# A nanobody against a bacterial monooxygenase, swap by swap

Our target is a putative monooxygenase from bacteria. The site has two parts: a helical surface rich in small and hydrophobic side chains, and a neighbouring strand.

Here is the target: MPLTIIADIRAEAGREDLVHAELAKLVAPTRAEAGCLQYDLHRAHEDGRHFFFYETWEDRDLWQAHMAAPHIASYLAATEGAVASFTVTEMERVA

And here is our starting nanobody: EVQLVESGGGVVQPGGSLRLSCAASGFPETNSPGYWYRQAAGIERELIAAIASSGRTYYVDSVKGRFTISRDNSENTMYLQMNSLRAEDTGLYYCARWGESRDGSRIDMKLIWGQGTLVTVSS

In silico complex, binder last:
Amino acid sequence: MPLTIIADIRAEAGREDLVHAELAKLVAPTRAEAGCLQYDLHRAHEDGRHFFFYETWEDRDLWQAHMAAPHIASYLAATEGAVASFTVTEMERVA
Amino acid sequence: EVQLVESGGGVVQPGGSLRLSCAASGFPETNSPGYWYRQAAGIERELIAAIASSGRTYYVDSVKGRFTISRDNSENTMYLQMNSLRAEDTGLYYCARWGESRDGSRIDMKLIWGQGTLVTVSS
């Protein structure tokens, strides 16, 4: 069953441009990963520090492999101290 | 409270071996993705190895074939076996893991860092 992920990322105050730039670097490499069906970065209209990924994966194992991917690890190092919160919701598409 | 504690650093000759340990406490998950990073003086912290929940591993080119990341879930401990050490491997080595806490249908995820353990490779 395909897995839907909503990733909710909030930057620390004053760090939103760094976080945006580093999140944007994830898009191309993630879309090239095995099992990635959709990986779309969004920025909230009313809060420029608030970003969302809408993601679809072939299965949970492939999504879990993504969480250990080298581009994710590079992102984590580059944004140390800049990300105020990161929240994930796992879902399945029902319609 | 979640914690990571590295150990196993020390002074070793070129060509030698060290095994680093990263003991976790307070984590609700025993096999969340984990990472080893290193930081040489005057340089930004860099990823060197990662291990996924499934056990799949990743290594940067400079350590491939020499370093092995592994994990023992029964001890909630992650390891880095370092063989064929070189002078350029000198640095402060950090482990990191995802800490998770559930709030209803949402999972709050936070990267937890250890304090670092020093590895010195010198003649």

Numbering runs sequentially along each chain and follows no antibody scheme. Every structure and binding effect here is a model's prediction, so please take none as an experimental result.

At the start, the nanobody's Y35 and Y37 hydrogen-bond to the target's helical backbone, and its R45 forms a salt bridge with target E80. In CDR3, W98 rests against target M67, L76 and F86, while I107 and M109 pair with the strand, backbone to backbone. We compare each mutant with the reference, meaning the best design so far.

## 1. S54G

We begin with S54G, and computed binding goes up. This CDR2 position has no steady target contact before or after, although the binder's W113 now meets target E80. Glycine may let the loop settle more easily, but the contacts don't establish that. This mutant becomes the reference.

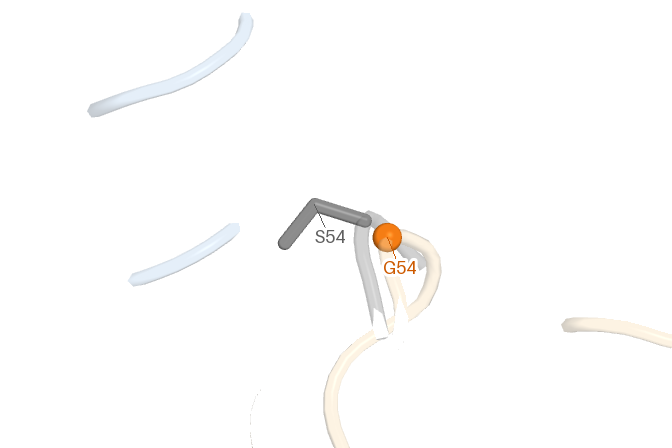
S54G, with the old side chain gray and the new residue orange; target residues, blue in close-ups, are too distant to be drawn here. Here and below, any dashes link polar atoms that lie close in one sampled model; only those that persist from model to model count as bonds in the text.

## 2. Y58I

With Y58I, computed binding goes down. The CDR2 tyrosine lies against target A68 and P70, whereas isoleucine touches A65 instead. The binder's Y35 and Y37 also lose contact with target A73 and A77, respectively. The ring probably helps seat this face, and we keep it.

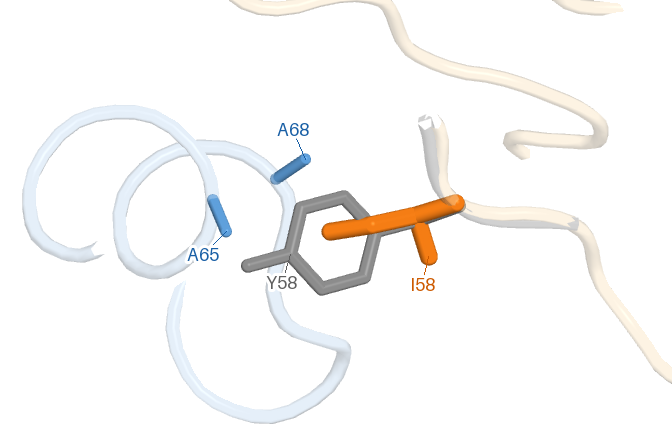
Y58I near target A65 and A68, with the old binder laid onto the new pose.

## 3. W98Q+M109V

W98Q+M109V leaves computed binding about level. In CDR3, glutamine gives up tryptophan's contact with target F86, keeps L76 and hydrogen-bonds to the M67 backbone. Valine preserves the backbone bond to F86 and trades V88 for M67 and L76. Elsewhere, the binder's Y37 loses its hydrogen bond. Gains and losses may cancel, and the reference stands.

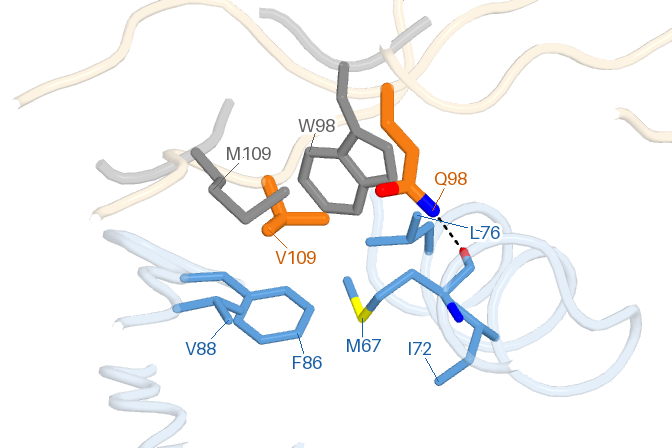
W98Q+M109V among target M67, I72, L76, F86 and V88.

## 4. A50M+S105Q

Computed binding goes down for A50M+S105Q. In CDR2, alanine sits against target A68, while methionine reaches Q64 and A65. Position 105, in CDR3, only grazes the strand either way. The nanobody shifts and its Y35 loses the hydrogen bond to target M67. Crowding at 50 is plausible, though unproven, and neither swap stays.

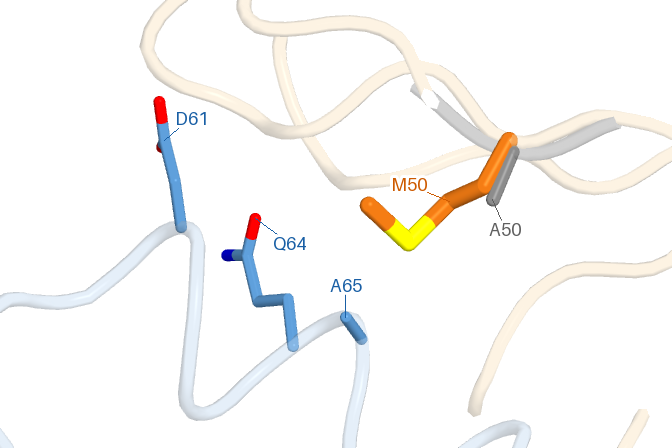
A50M beside target D61, Q64 and A65, with the old binder overlaid on the new pose.

## 5. I107Y

Next is I107Y, and computed binding holds steady. This CDR3 residue keeps its backbone bond to target V88 and its contact with E90. Tyrosine adds packing against W63 and V88, plus hydrogen bonds to R60 and E90. Why no gain? Perhaps those bonds merely replace bonds to water. We retain isoleucine.

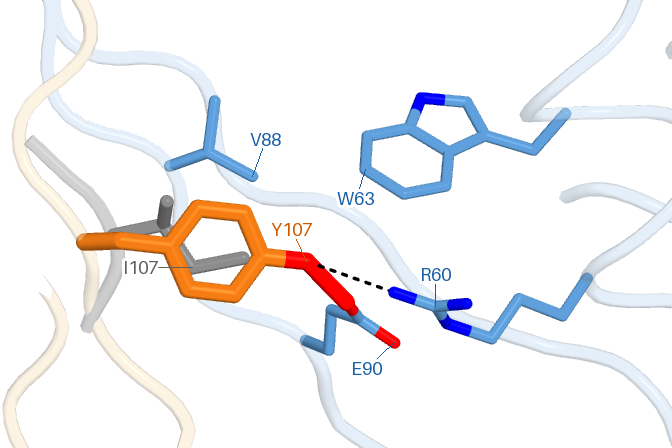
I107Y with target R60, W63, V88 and E90.

## 6. W98F+S101R

With W98F+S101R, computed binding goes up. Phenylalanine covers the same target residues as tryptophan, M67, L76 and F86, while position 101 makes no lasting contact in either form. The smaller ring may fit this hydrophobic patch better, but we can't separate the two CDR3 swaps. Both enter the reference.

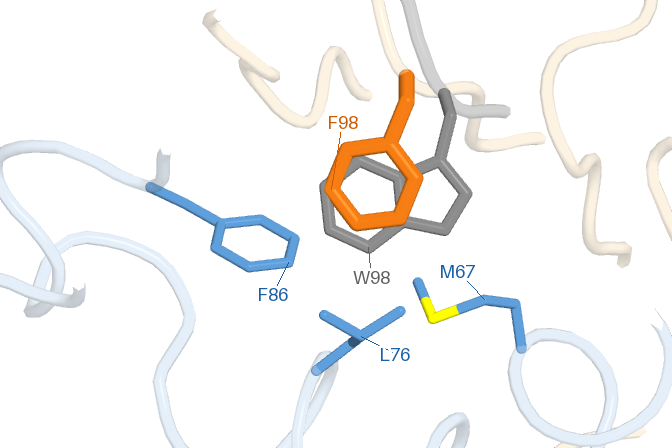
W98F against target M67, L76 and F86.

## 7. Y35N+L111I

Y35N+L111I sends computed binding sharply down. In CDR1, tyrosine hydrogen-bonds to the target's M67 backbone and leans on L76; asparagine merely brushes A68. In CDR3, either residue at 111 touches L76. That points toward asparagine being too short to do tyrosine's job. We keep neither swap.

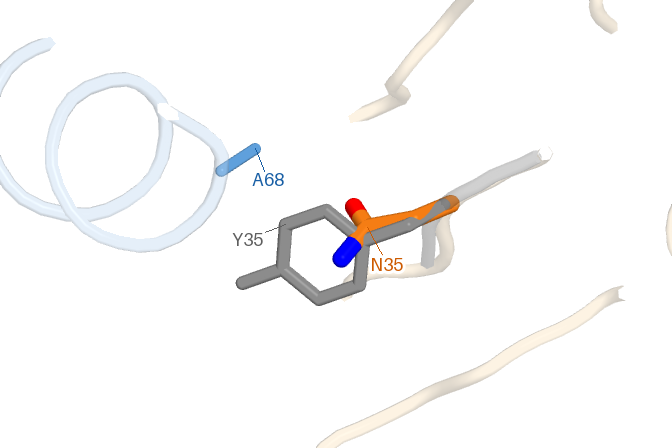
Y35N near target A68, with the old binder superimposed on the new pose.

## 8. Y35V+R106A

For Y35V+R106A, computed binding goes far down. Valine loses tyrosine's hold on target M67 and L76, and alanine in CDR3 only skims T87, where arginine rests. The nanobody moves, breaking its Y37 hydrogen bond and R45 salt bridge. Either shortened side chain could contribute. The reference is unchanged.

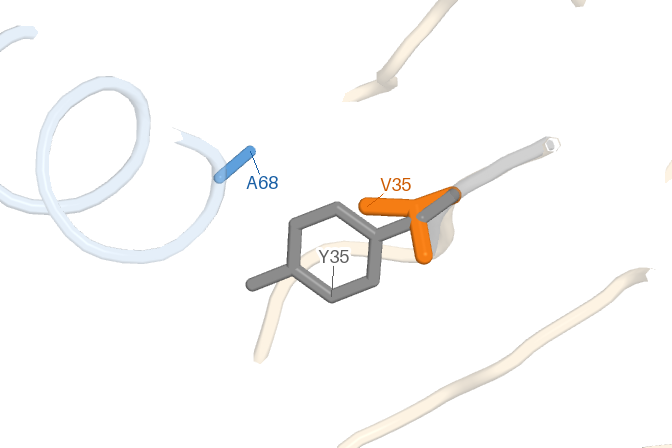
Y35V near target A68, with the old binder laid onto the new pose.

## 9. F98M+M109I

Computed binding goes down steeply with F98M+M109I. Methionine at 98 keeps target M67 but loses L76 and F86, while isoleucine at 109 preserves the contacts with F86 and V88. The binder's R45 salt bridge also disappears. Poorer coverage of the hydrophobic patch is a likely cause, though the swaps aren't tested apart. Both are dropped.

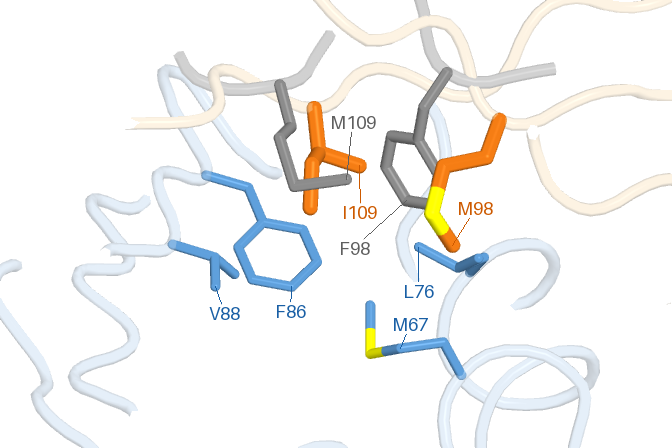
F98M+M109I with target M67, L76, F86 and V88.

## 10. S105Q+R106Y

S105Q+R106Y takes computed binding a long way down. In the reference, S105 sits lightly by the target strand and R106 lies against its T87. The mutant cannot be placed reliably on the target, so we have no trustworthy new contacts to explain the loss. We stay with the reference.

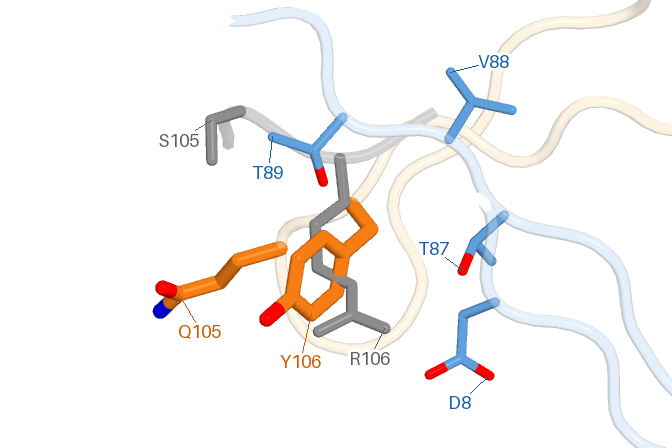
S105Q+R106Y with target D8, T87, V88 and T89.

## 11. P28S+F98W

Now P28S+F98W: computed binding goes down. Position 28, in CDR1, has no stable contact either way, and tryptophan meets target M67, L76 and F86 just as phenylalanine does. This fits a preference for phenylalanine, but losing proline could also loosen CDR1. Neither swap is carried forward.

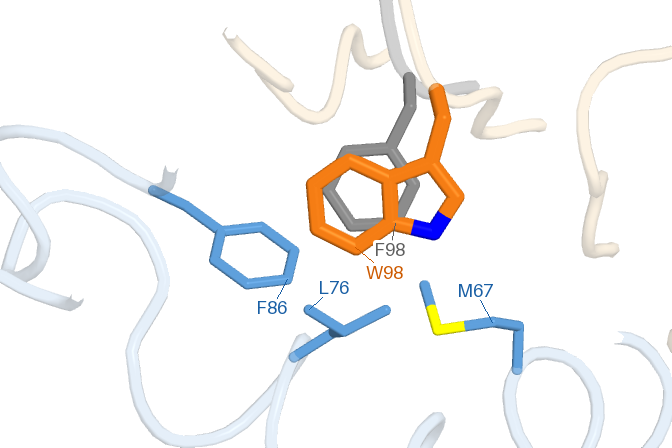
F98W against target M67, L76 and F86.

## 12. G99D+E100T

Computed binding goes up with G99D+E100T. Neither CDR3 position holds onto the target, before or after, though the binder's I107 gains contact with target E90. The effect may come through loop shape, but the contacts leave it largely unexplained. The pair joins the reference.

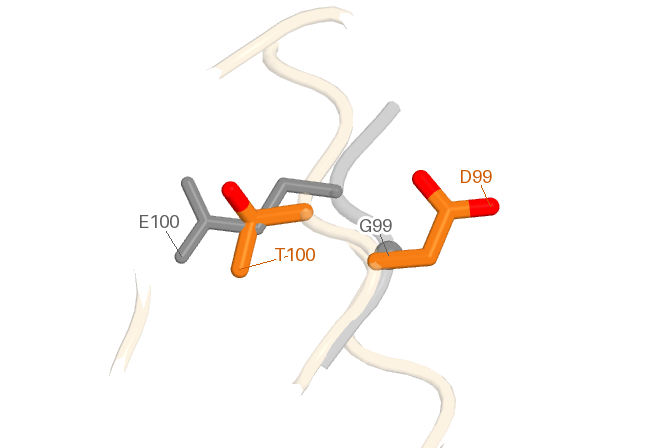
G99D+E100T, with no target residue near enough to be drawn.

## 13. S53L+S105R

With S53L+S105R, computed binding goes down. Leucine in CDR2 touches target Q64, as serine does. In the current reference, S105 makes a backbone hydrogen bond with target E90; arginine loses it and only grazes V88 and T89. The strand pairing may be fraying at this end. Both serines stay.

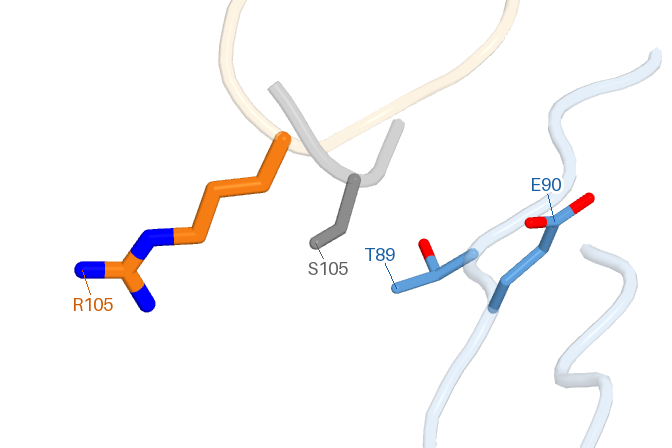
S105R beside target T89 and E90.

## 14. I107F

I107F makes little difference to computed binding. Phenylalanine keeps the backbone bond to target V88 and the E90 contact, and adds packing against W63 and V88, while the binder's M109 loses V88. As with tyrosine, the backbone pairing seems to matter more than extra bulk. Isoleucine remains.

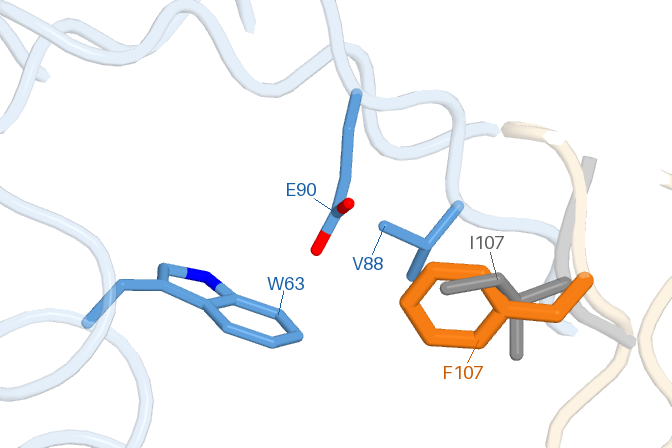
I107F with target W63, V88 and E90.

## 15. R102K+L111W

R102K+L111W brings computed binding down heavily. In CDR3, lysine loses arginine's faint touch on target E90, and tryptophan meets L76 as leucine does. However, the binder's Y35 loses L76, its P33 loses M67, and its R56 loses a salt bridge to D61. The large ring may be displacing its neighbours. We take neither swap.

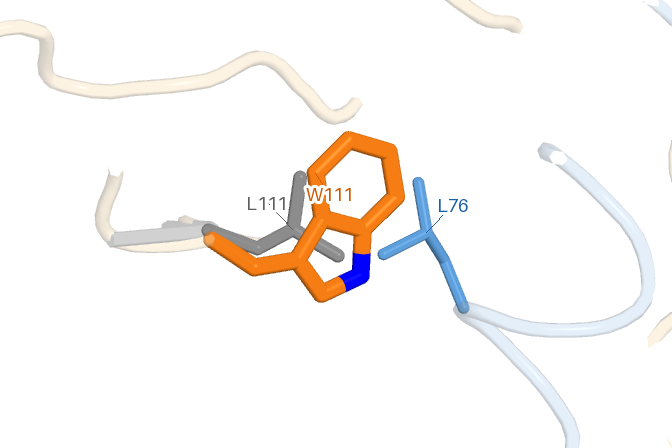
L111W beside target L76.

## 16. Y35W+S105A

For Y35W+S105A, computed binding goes down. Tryptophan keeps target A73 and L76 and adds A68, but lacks tyrosine's hydrogen bond to M67. Alanine loses the backbone bond to E90. Either missing bond could matter, and the reference stands.

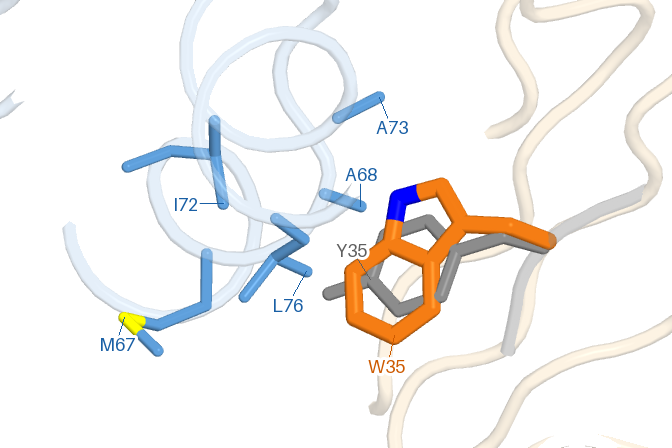
Y35W among target M67, A68, I72, A73 and L76.

## 17. R56K+L111I

With R56K+L111I, computed binding is essentially unchanged. In CDR2, lysine gives up arginine's salt bridge to target D61 and scarcely reaches A65, so that bridge looks dispensable. Isoleucine keeps leucine's contact with L76. Its tolerance here suggests that Y35N drives the loss in mutant 7. The reference stays as it is.

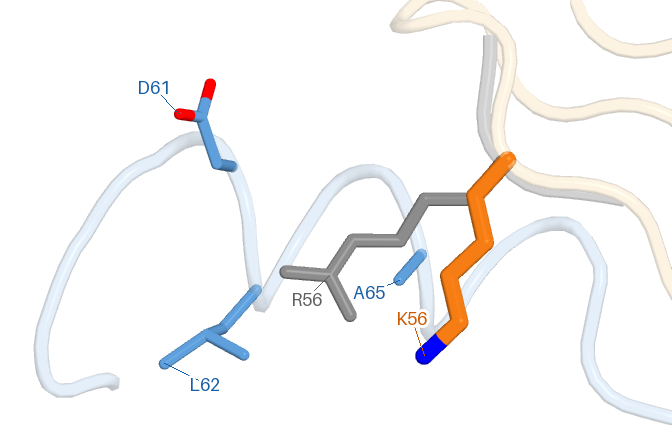
R56K near target D61, L62 and A65.

## What this target wants

The best design carries S54G+W98F+G99D+E100T+S101R. Its computed binding is far above the start's, and its interface is predicted with confidence.

Here is its sequence: EVQLVESGGGVVQPGGSLRLSCAASGFPETNSPGYWYRQAAGIERELIAAIASGGRTYYVDSVKGRFTISRDNSENTMYLQMNSLRAEDTGLYYCARFDTRRDGSRIDMKLIWGQGTLVTVSS

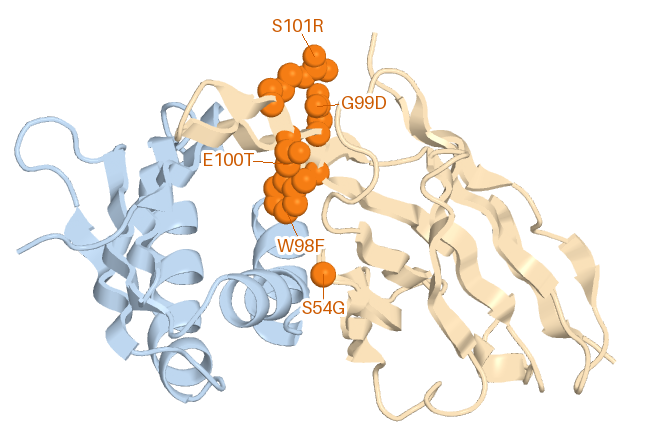
The whole final complex, with the target pale blue, the binder pale orange and the side chains that differ from the start as orange spheres.

So what do the predictions favor? On the helices, they favor tyrosine at binder position 35, which both covers target L76 and hydrogen-bonds to the M67 backbone. They prefer tyrosine to isoleucine at 58, beside target P70. The binder's Y37 and R45 also hold this surface, though neither is varied.

Over target M67, L76 and F86, the best designs have phenylalanine at 98, with leucine at 111 alongside and isoleucine apparently acceptable there. Along the strand, the predictions favor backbone pairing through binder positions 105, 107 and 109. Serine, isoleucine and methionine serve there, and an aromatic ring at 107 brings no clear gain.

They argue against replacing Y35, especially with something short, and against bulk at 50 or 111, methionine at 98, and disturbing S105 and R106. All those warnings come from paired swaps, so hold them with some caution. Finally, watch the loop residues around the interface, because every predicted improvement here includes a swap that makes no steady target contact when it is introduced.